# Editing a minibinder against a nucleotidyltransferase domain-containing protein

The target is a nucleotidyltransferase domain-containing protein from Alphaproteobacteria.

Target sequence: MAEMSACVLLFGSMARGDSSGTSDVDLLISEETGSIKSERAGRVEVQYTPQKYLLEMSARGDLFAIHLAYEAKVVADPDGFFDSFKKSLKIKSSYAKERESASALAAYLLKRKLSKRQFPIRNKRIAWCVRTILISLLLEDGEIVFSPMRLQELYPDKRIGILLNARRTKIDISGYKKALRWFLEEFGEDEFSRKGLKQLRQVFKQQDNKVAESTIRSLSCSVAFSPYHTRSA

Starting binder sequence: MPDDFKELLDFFKDQPDDWDDDLKKLLKKFYKKVKEALKKLGSDDDSEKYEYKEFLDEMEDLFDDAGIDIDEN

Here is the predicted structure of the unmutated complex.
């Protein structure tokens, strides 16, 4: 009996198509067997997610599965797995947990004193938190919107524009703390803003907040690195 | 060739001088997975197979330009 062929997808920032030539390439290979892993070299990242797990993510309404279903481009899929994946997609009625996780990370970033070398990482994560909160609210209203440009059209307040565009800024952003605090009050979960850094780390553990853990690790690495080989990019 | 493949190829065409060994290994592995997946397509009359062949040929040309031996392990 023949083994199922891999499903190969292009996803991520290239799905938004018109950003600068500095965009990353995000690829996914979904095979019948194997384990979840990823490999990165330069600006290319390849994620391996076995077909069973990808179907499970789709059936439970994972944000990543929704991203793939609506934005991914098929590179190769001779067995039609992607159609099965999209047909199994179930969007949840609530994304409150995703919003809570993003709100807690945003509150952490508001309180953390950071050096100049850490601003690019902080800025990317601020934009990610703001985007995630808006996507979660729109999904709960039955709207599927992931593009930062489309989000800014739906939420034209200049403060949201500053926050969404932060991913492109490598320096400090004047007024970002005021904008982000306002944003959390209006759209996010404001309860985390009253917590100290140690309390927020306990929240991250309770939430199993992998993005927050990755962010803390990335901030530590940024402090340790010399910029002498700031990439040939 | 499908429009989706053109975007991906254009990215790779813009980057060949920046490929370090890790990137070459990653892209070679990716190419092999695509080629393996496409082996199950039907006869030579299949227009979909013909479009994927064009994509694979373009990738092979990029590997030649970058000095990548796709037959090497």
């Amino acid at each position: 009996m023949a083994e199922m062929s891999a499903c190969v997808l292009l996803f991520g920032s290239m799905a938004r198509g018109d950003s600068s030539g500095t965009s990353d390439v995000d690829l996914l290979i979904s095979e019948e067997t194997g384990s979840i892993k990823s490999e990165r070299a330069g600006r290319v990242e390849v994620q391996y997610t076995p077909q069973k797990y990808l179907l499970e993510m789709s059936a439970r309404g994972d944000l990543f599965a929704i991203h793939l279903a609506y934005e991914a481009k098929v590179v190769a899929d001779p067995d039609g797995f992607f159609d099965s994946f999209k047909k199994s997609l179930k969007i949840k009625s609530s994304y409150a947990k995703e919003r809570e996780s993003a709100s807690a990370l945003a509150a952490y970033l508001l309180k953390r004193k950071l050096s100049k070398r850490q601003f690019p990482i902080r800025n990317k994560r601020i934009a990610w938190c703001v985007r995630t909160i808006l996507i979660s609210l729109l999904l709960e209203d039955g709207e599927i919107v992931f593009s930062p440009m489309r989000l800014q059209e739906l939420y034209p307040d200049k403060r949201i524009g500053i926050l969404l565009n932060a991913r492109r800024t490598k320096i400090d952003i004047s007024g970002y703390k005021k904008a982000l605090r306002w944003f959390l009050e209006e759209f996010g979960e404001d309860e985390f803003s009253r917590k100290g850094l140690k309390q927020l780390r306990q929240v991250f553990k309770q939430q199993d907040n992998k993005v927050a853990e990755s962010t803390i690790r990335s901030l530590s690495c940024s402090v340790a690195f010399s910029p002498y080989h700031t990439r040939s990019a | 060739m499908p429009d989706d493949f053109k975007e991906l190829l254009d990215f790779f065409k813009d980057q060949p001088d920046d490929w370090d060994d890790d990137l070459k290994k990653l892209l070679k592995k990716f190419y092999k997975k695509v080629k393996e997946a496409l082996k199950k397509l039907g006869s030579d009359d299949d227009s979909e197979k013909y479009e994927y062949k064009e994509f694979l040929d373009e990738m092979e040309d990029l590997f030649d330009d970058a000095g990548i031996d796709i037959d090497e392990n």

All structures and binding outcomes here are computed predictions, not experimental findings.

## Candidate 1

Is the binder expected to keep, gain or lose binding with K29Q, F30Y and K40Q?

Result: It is likely to lose much of its binding. In the starting binder, Lys29 forms a salt bridge with target Glu39, Phe30 rests against target Val8 and Leu27, and Lys40 hydrogen-bonds to target Glu3's backbone. The candidate has no reliable bound structure, leaving the cause uncertain. The starting design remains the incumbent.

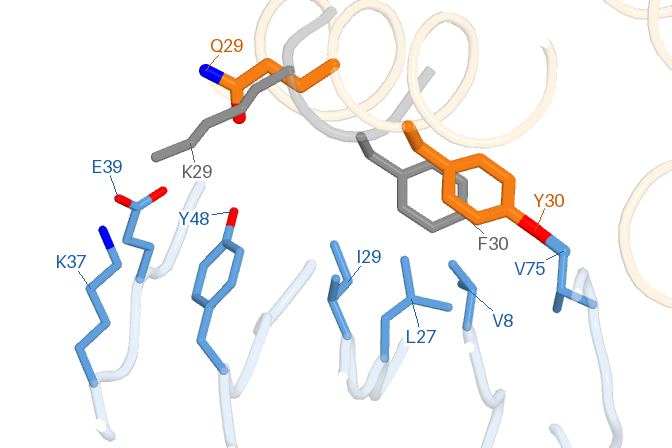
F30Y and K29Q, with old side chains gray, new ones orange, and target residues including Val8, Leu27 and Glu39 blue. The close-ups each come from a single predicted structure, whose polar contacts are dashed; the text follows the consensus of the predictions, so the two can differ.

## Candidate 2

What happens to binding with D4F, E48Q and E51D?

Result: It likely goes up, and this candidate becomes the incumbent. In binder helix 1, Asp4 touches only target Lys73, whereas Phe4 also reaches target Leu10 and Val74. A ring plausibly suits this nonpolar patch better than a carboxylate. The two helix 3 edits make no stable contact here, but may contribute.

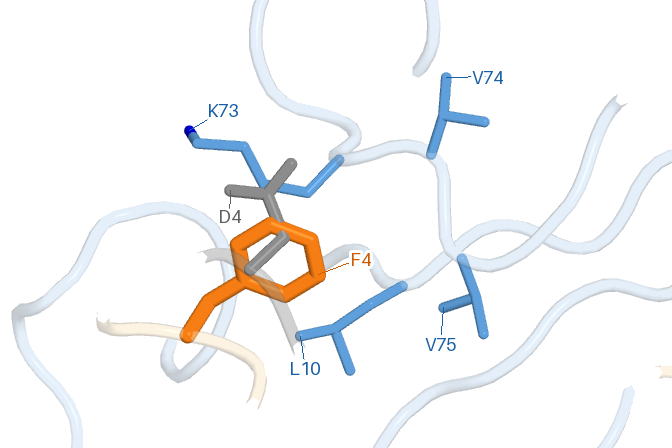
D4F beside target Leu10, Lys73 and Val74.

## Candidate 3

What do F4I, L23K and L41M do to the interaction?

Result: They are predicted to loosen it, so the incumbent stays. Binder Ile4 loses target Val74. Where binder Leu23 lies against target Ala41 and Val44, lysine only grazes the alanine. Binder Met41 keeps leucine's contact with target Pro78. Reduced nonpolar packing, also seen at binder Leu8, may explain the decline.

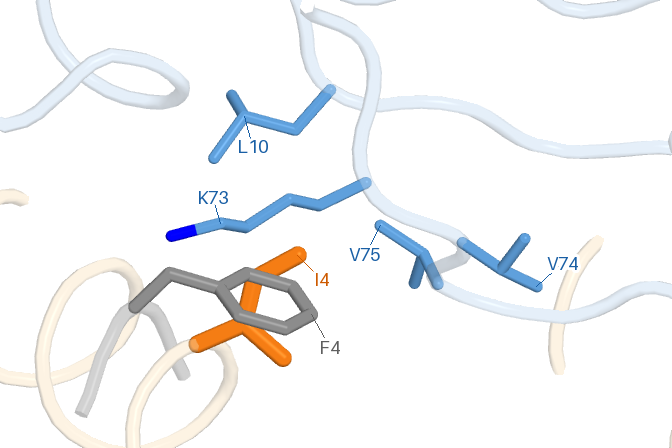
F4I beside target Leu10, Lys73 and Val74.

## Candidate 4

Do L23T and Y52T enhance binding?

Result: Yes, predicted binding improves, and both edits carry forward. In binder helix 3, Tyr52's packing against target Val75 and Ala76 gives way to a hydrogen bond from Thr52 to that valine's backbone. Binder Thr23 loses target Val44 and only brushes target Ala41 and Gly42. The new bond may outweigh the lost packing, though neither edit is tested alone.

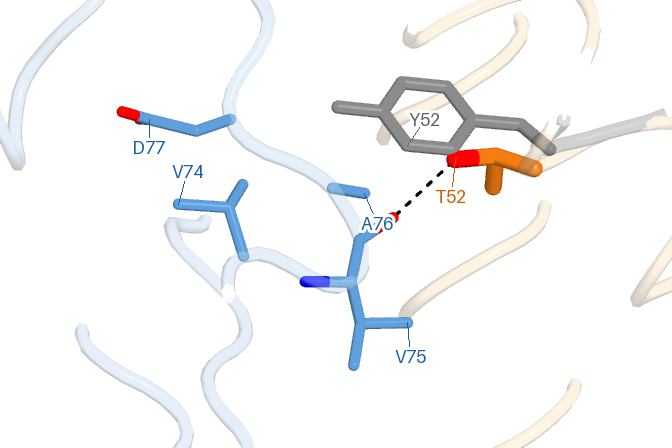
Y52T beside target Val75 and Ala76.

## Candidate 5

Do E7D, F11M and F30T make the binder bind better?

Result: No, it is predicted to bind worse, and the incumbent stays. The binder's shorter Asp7 loses a hydrogen bond to target Ser19, and Met11 loses target Arg43 and Val44. Binder Thr30 leaves target Val8 and scarcely reaches target Leu27. Removing two rings probably leaves nonpolar surface poorly covered.

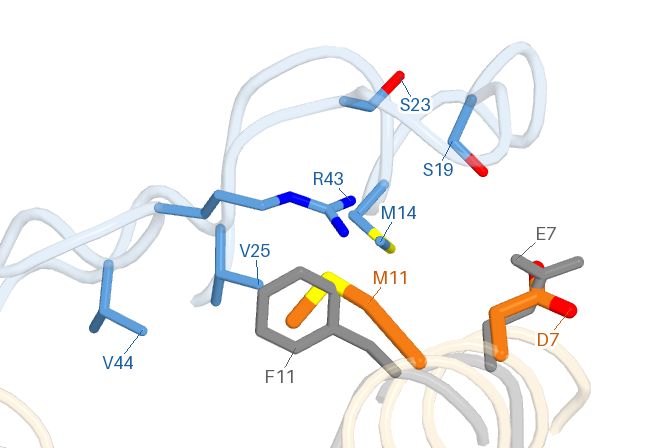
F11M and E7D near target Met14, Ser19, Val25 and Val44.

## Candidate 6

Do F5W, D22I and L26V tend to improve or spoil binding?

Result: They are expected to spoil it badly and are dropped. In the incumbent, Phe5 meets target Val75, Asp22 grazes target Ala41, and Leu26 nestles among target Glu39, Arg40, Ala41, Val44 and Val46. A shorter valine might underfill that site, but no dependable complex emerges to show it.

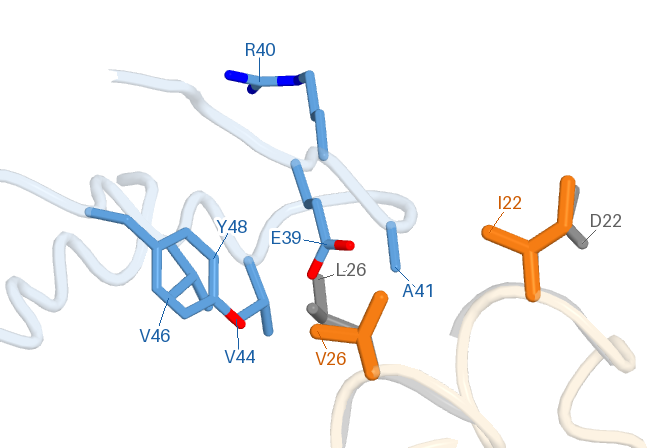
L26V and D22I near target Ala41, Val44 and Val46.

## Candidate 7

Should the binder keep, gain or lose binding with F11L and F30M?

Result: It is likely to lose binding heavily, so the incumbent stays. Binder Leu11 keeps target Met14 and Val25 but loses Arg43 and Val44. Binder Met30 keeps target Leu27 but loses Val8. Both replacements are hydrophobic, suggesting that aromatic size or shape matters at one or both positions.

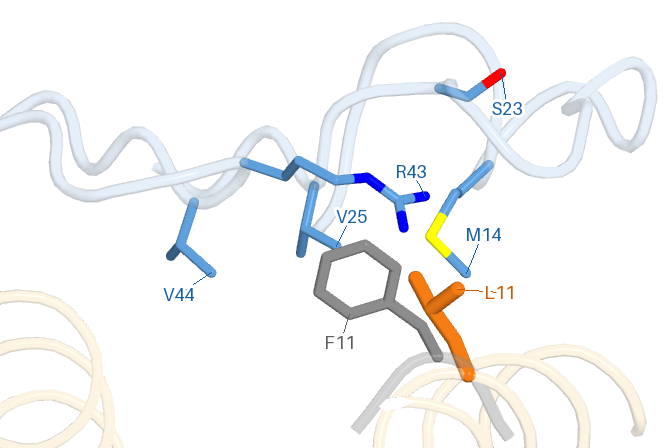
F11L near target Met14, Val25, Arg43 and Val44.

## Candidate 8

What happens to binding with F5H and D22E?

Result: It likely goes down, and neither edit is kept. Binder Phe5 sits against target Val75, whereas histidine only skims target Val74 and Val75. Binder position 22 grazes target Ala41 with either acid. The more polar ring may be a poorer partner for valine.

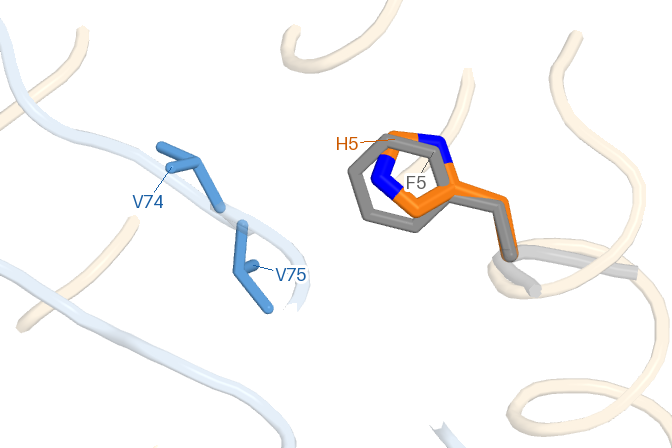
F5H beside target Val74 and Val75.

## Candidate 9

What do F12W, D14N and K53N do to the interaction?

Result: They are predicted to tighten it, giving a new incumbent. Binder Phe12 has no lasting contact, but the larger Trp12 reaches target Val25. Binder positions 14 and 53 still lack stable contacts. Binder Phe11 trades target Arg43 and Val44 for Gly21, while binder Thr23 gains a hydrogen bond to target Ala41's backbone. Both the added packing and these shifts may help.

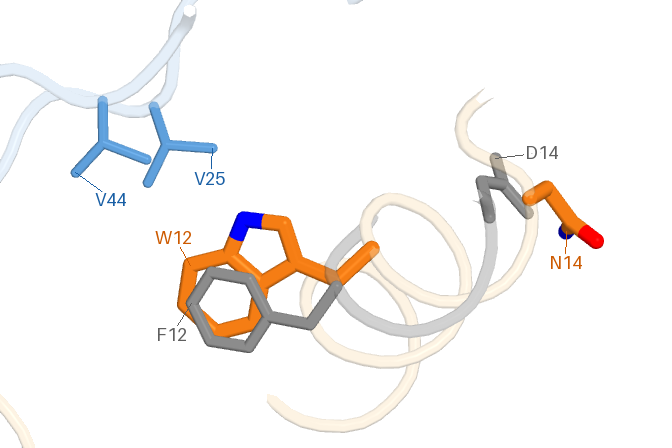
F12W and D14N with target Val25 and Val44.

## Candidate 10

Do F11P, F30T and A37V enhance binding?

Result: No, they sharply reduce predicted binding and are discarded. The incumbent's Phe11 and Phe30 cover nonpolar patches, while its Ala37 lightly touches the target around Ala6 and Pro78. The candidate cannot be placed reliably. Losing both rings, or distorting helix 1 with proline, could be responsible.

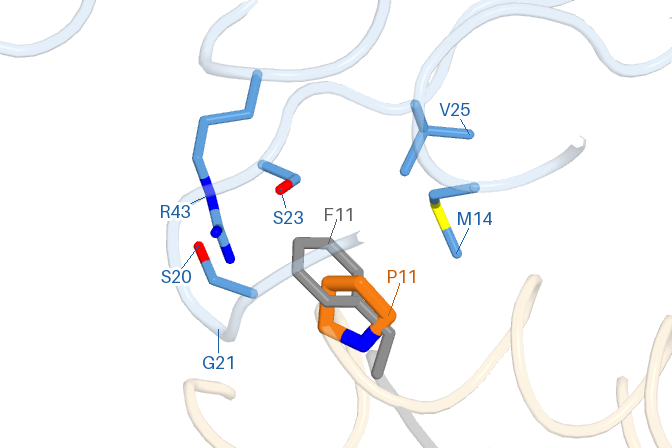
F11P near target Met14, Gly21 and Val25.

## Candidate 11

Do F11Y, L41I and D44S make the binder bind better?

Result: No, predicted binding stays about the same, and the incumbent remains. Binder Tyr11 preserves phenylalanine's packing and hydrogen-bonds to target Ser23's backbone. In the binder's loop, Ile41 loses target Pro78, while position 44, previously unengaged, gains packing and a backbone hydrogen bond there. Gains and losses may cancel.

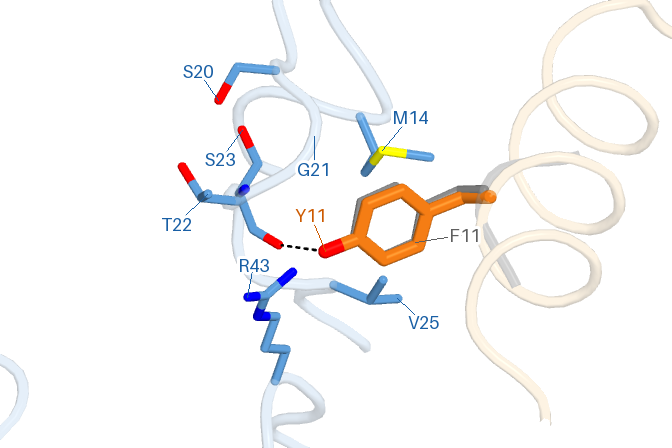
F11Y near target Met14, Ser23 and Val25.

## Candidate 12

Would E7P and K33R tend to improve or spoil binding?

Result: They are expected to spoil it severely and are dropped. Binder Arg33 retains lysine's contact with target Ile29 and salt bridge to target Glu31. Binder Pro7, like Glu7, only brushes target Met14. These contacts explain little. Proline may disturb helix 1, where binder Phe11 loses target Gly21.

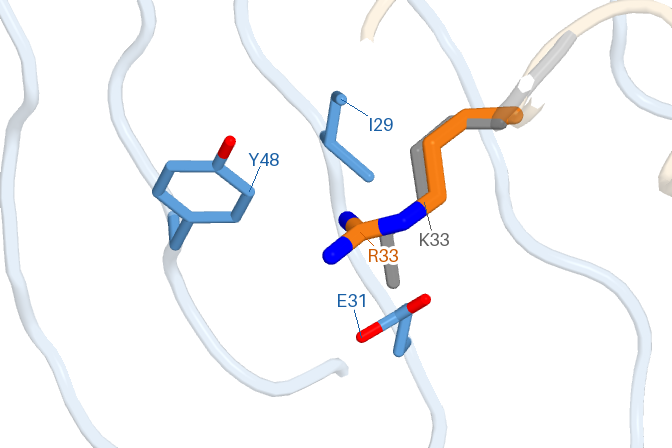
K33R beside target Ile29, Glu31 and Tyr48.

## Candidate 13

Is the binder expected to keep, gain or lose binding with K29L, Q48L and F55G?

Result: A large loss is likely, and the incumbent stays. Leucine can reproduce neither binder Lys29's salt bridge to target Glu39 nor the hydrogen bond binder Gln48 now makes with target Asp77's backbone. Binder Phe55 has no stable target contact, but glycine could destabilize helix 3. Without a trustworthy complex, these explanations remain tentative.

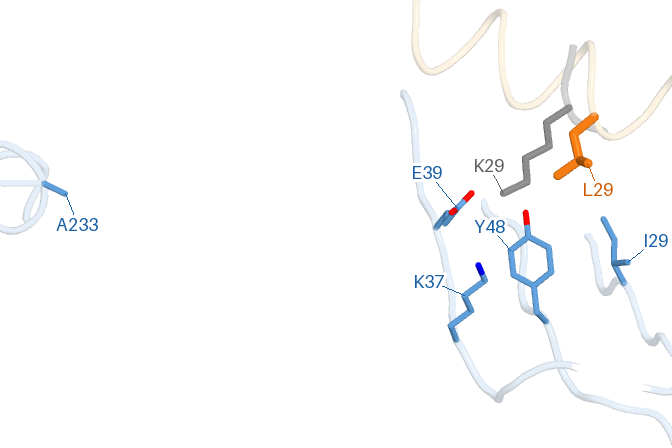
K29L near target Lys37, Glu39 and Tyr48.

## Candidate 14

What happens to binding with L8A, L26H and K29N?

Result: It likely falls steeply, so the edits are dropped. They shorten binder Leu8, which contacts target Val25, make binder position 26 polar beside target Val44 and Val46, and remove the charge paired with target Glu39. Any of these could hurt, and no convincing bound arrangement emerges.

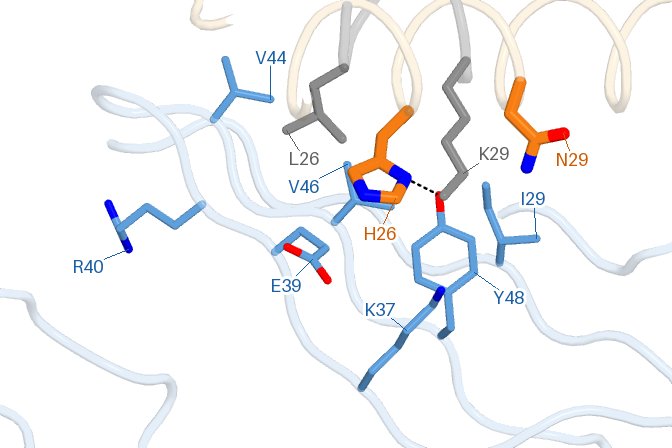
L26H and K29N near target Glu39, Val44 and Val46.

## Candidate 15

What do F11Y and E58Q do to the interaction?

Result: Nothing notable is predicted, and the incumbent stays. Binder Tyr11 keeps the ring's packing and adds hydrogen bonds to the target backbone at Gly21 and Ser23. Binder position 58 remains unengaged. The bonds may merely repay the cost of taking the hydroxyl out of water.

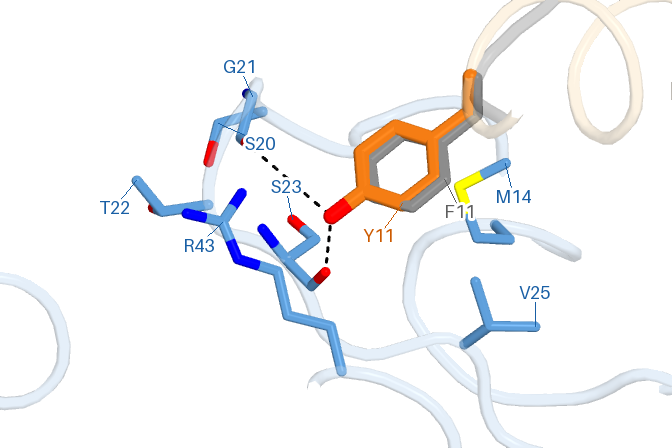
F11Y near target Met14, Gly21, Ser23 and Val25.

## What the predictions favor

Candidate 9 is the overall best, with far better predicted binding than the start. It carries D4F, F12W, D14N, L23T, E48Q, E51D, Y52T and K53N.

Final binder sequence: MPDFFKELLDFWKNQPDDWDDDTKKLLKKFYKKVKEALKKLGSDDDSQKYDTNEFLDEMEDLFDDAGIDIDEN

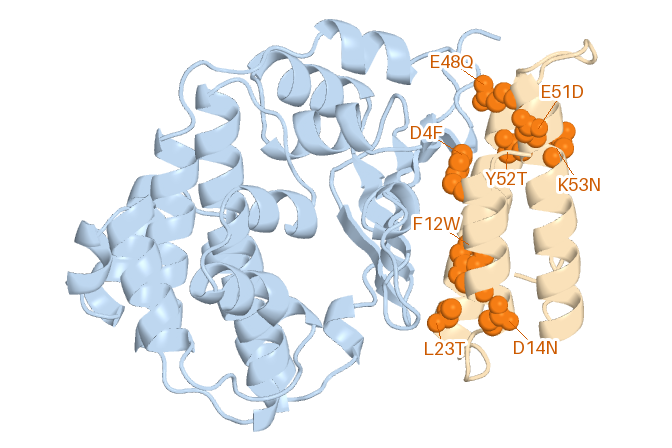
The final complex, with the target pale blue, the binder pale orange and side chains that differ from the start as orange spheres.

The predictions favor broad hydrophobic coverage of the target's strands: aromatic rings at binder positions 4, 5, 11, 12 and 30, alongside leucines at 8 and 26. Tyrosine appears acceptable at 11, without a clear gain.

Around this core, they favor positive charges at binder positions 29 and 33, facing target Glu39 and Glu31. Binder Thr23, Gln48 and Thr52 supply neutral polar groups that hydrogen-bond to the target's backbone.

Because the edits come in groups, each preference is an inference. The predictions argue against proline in helix 1, glycine at binder position 55, removing binder Lys29's charge, and substituting small or much more polar side chains into the hydrophobic core.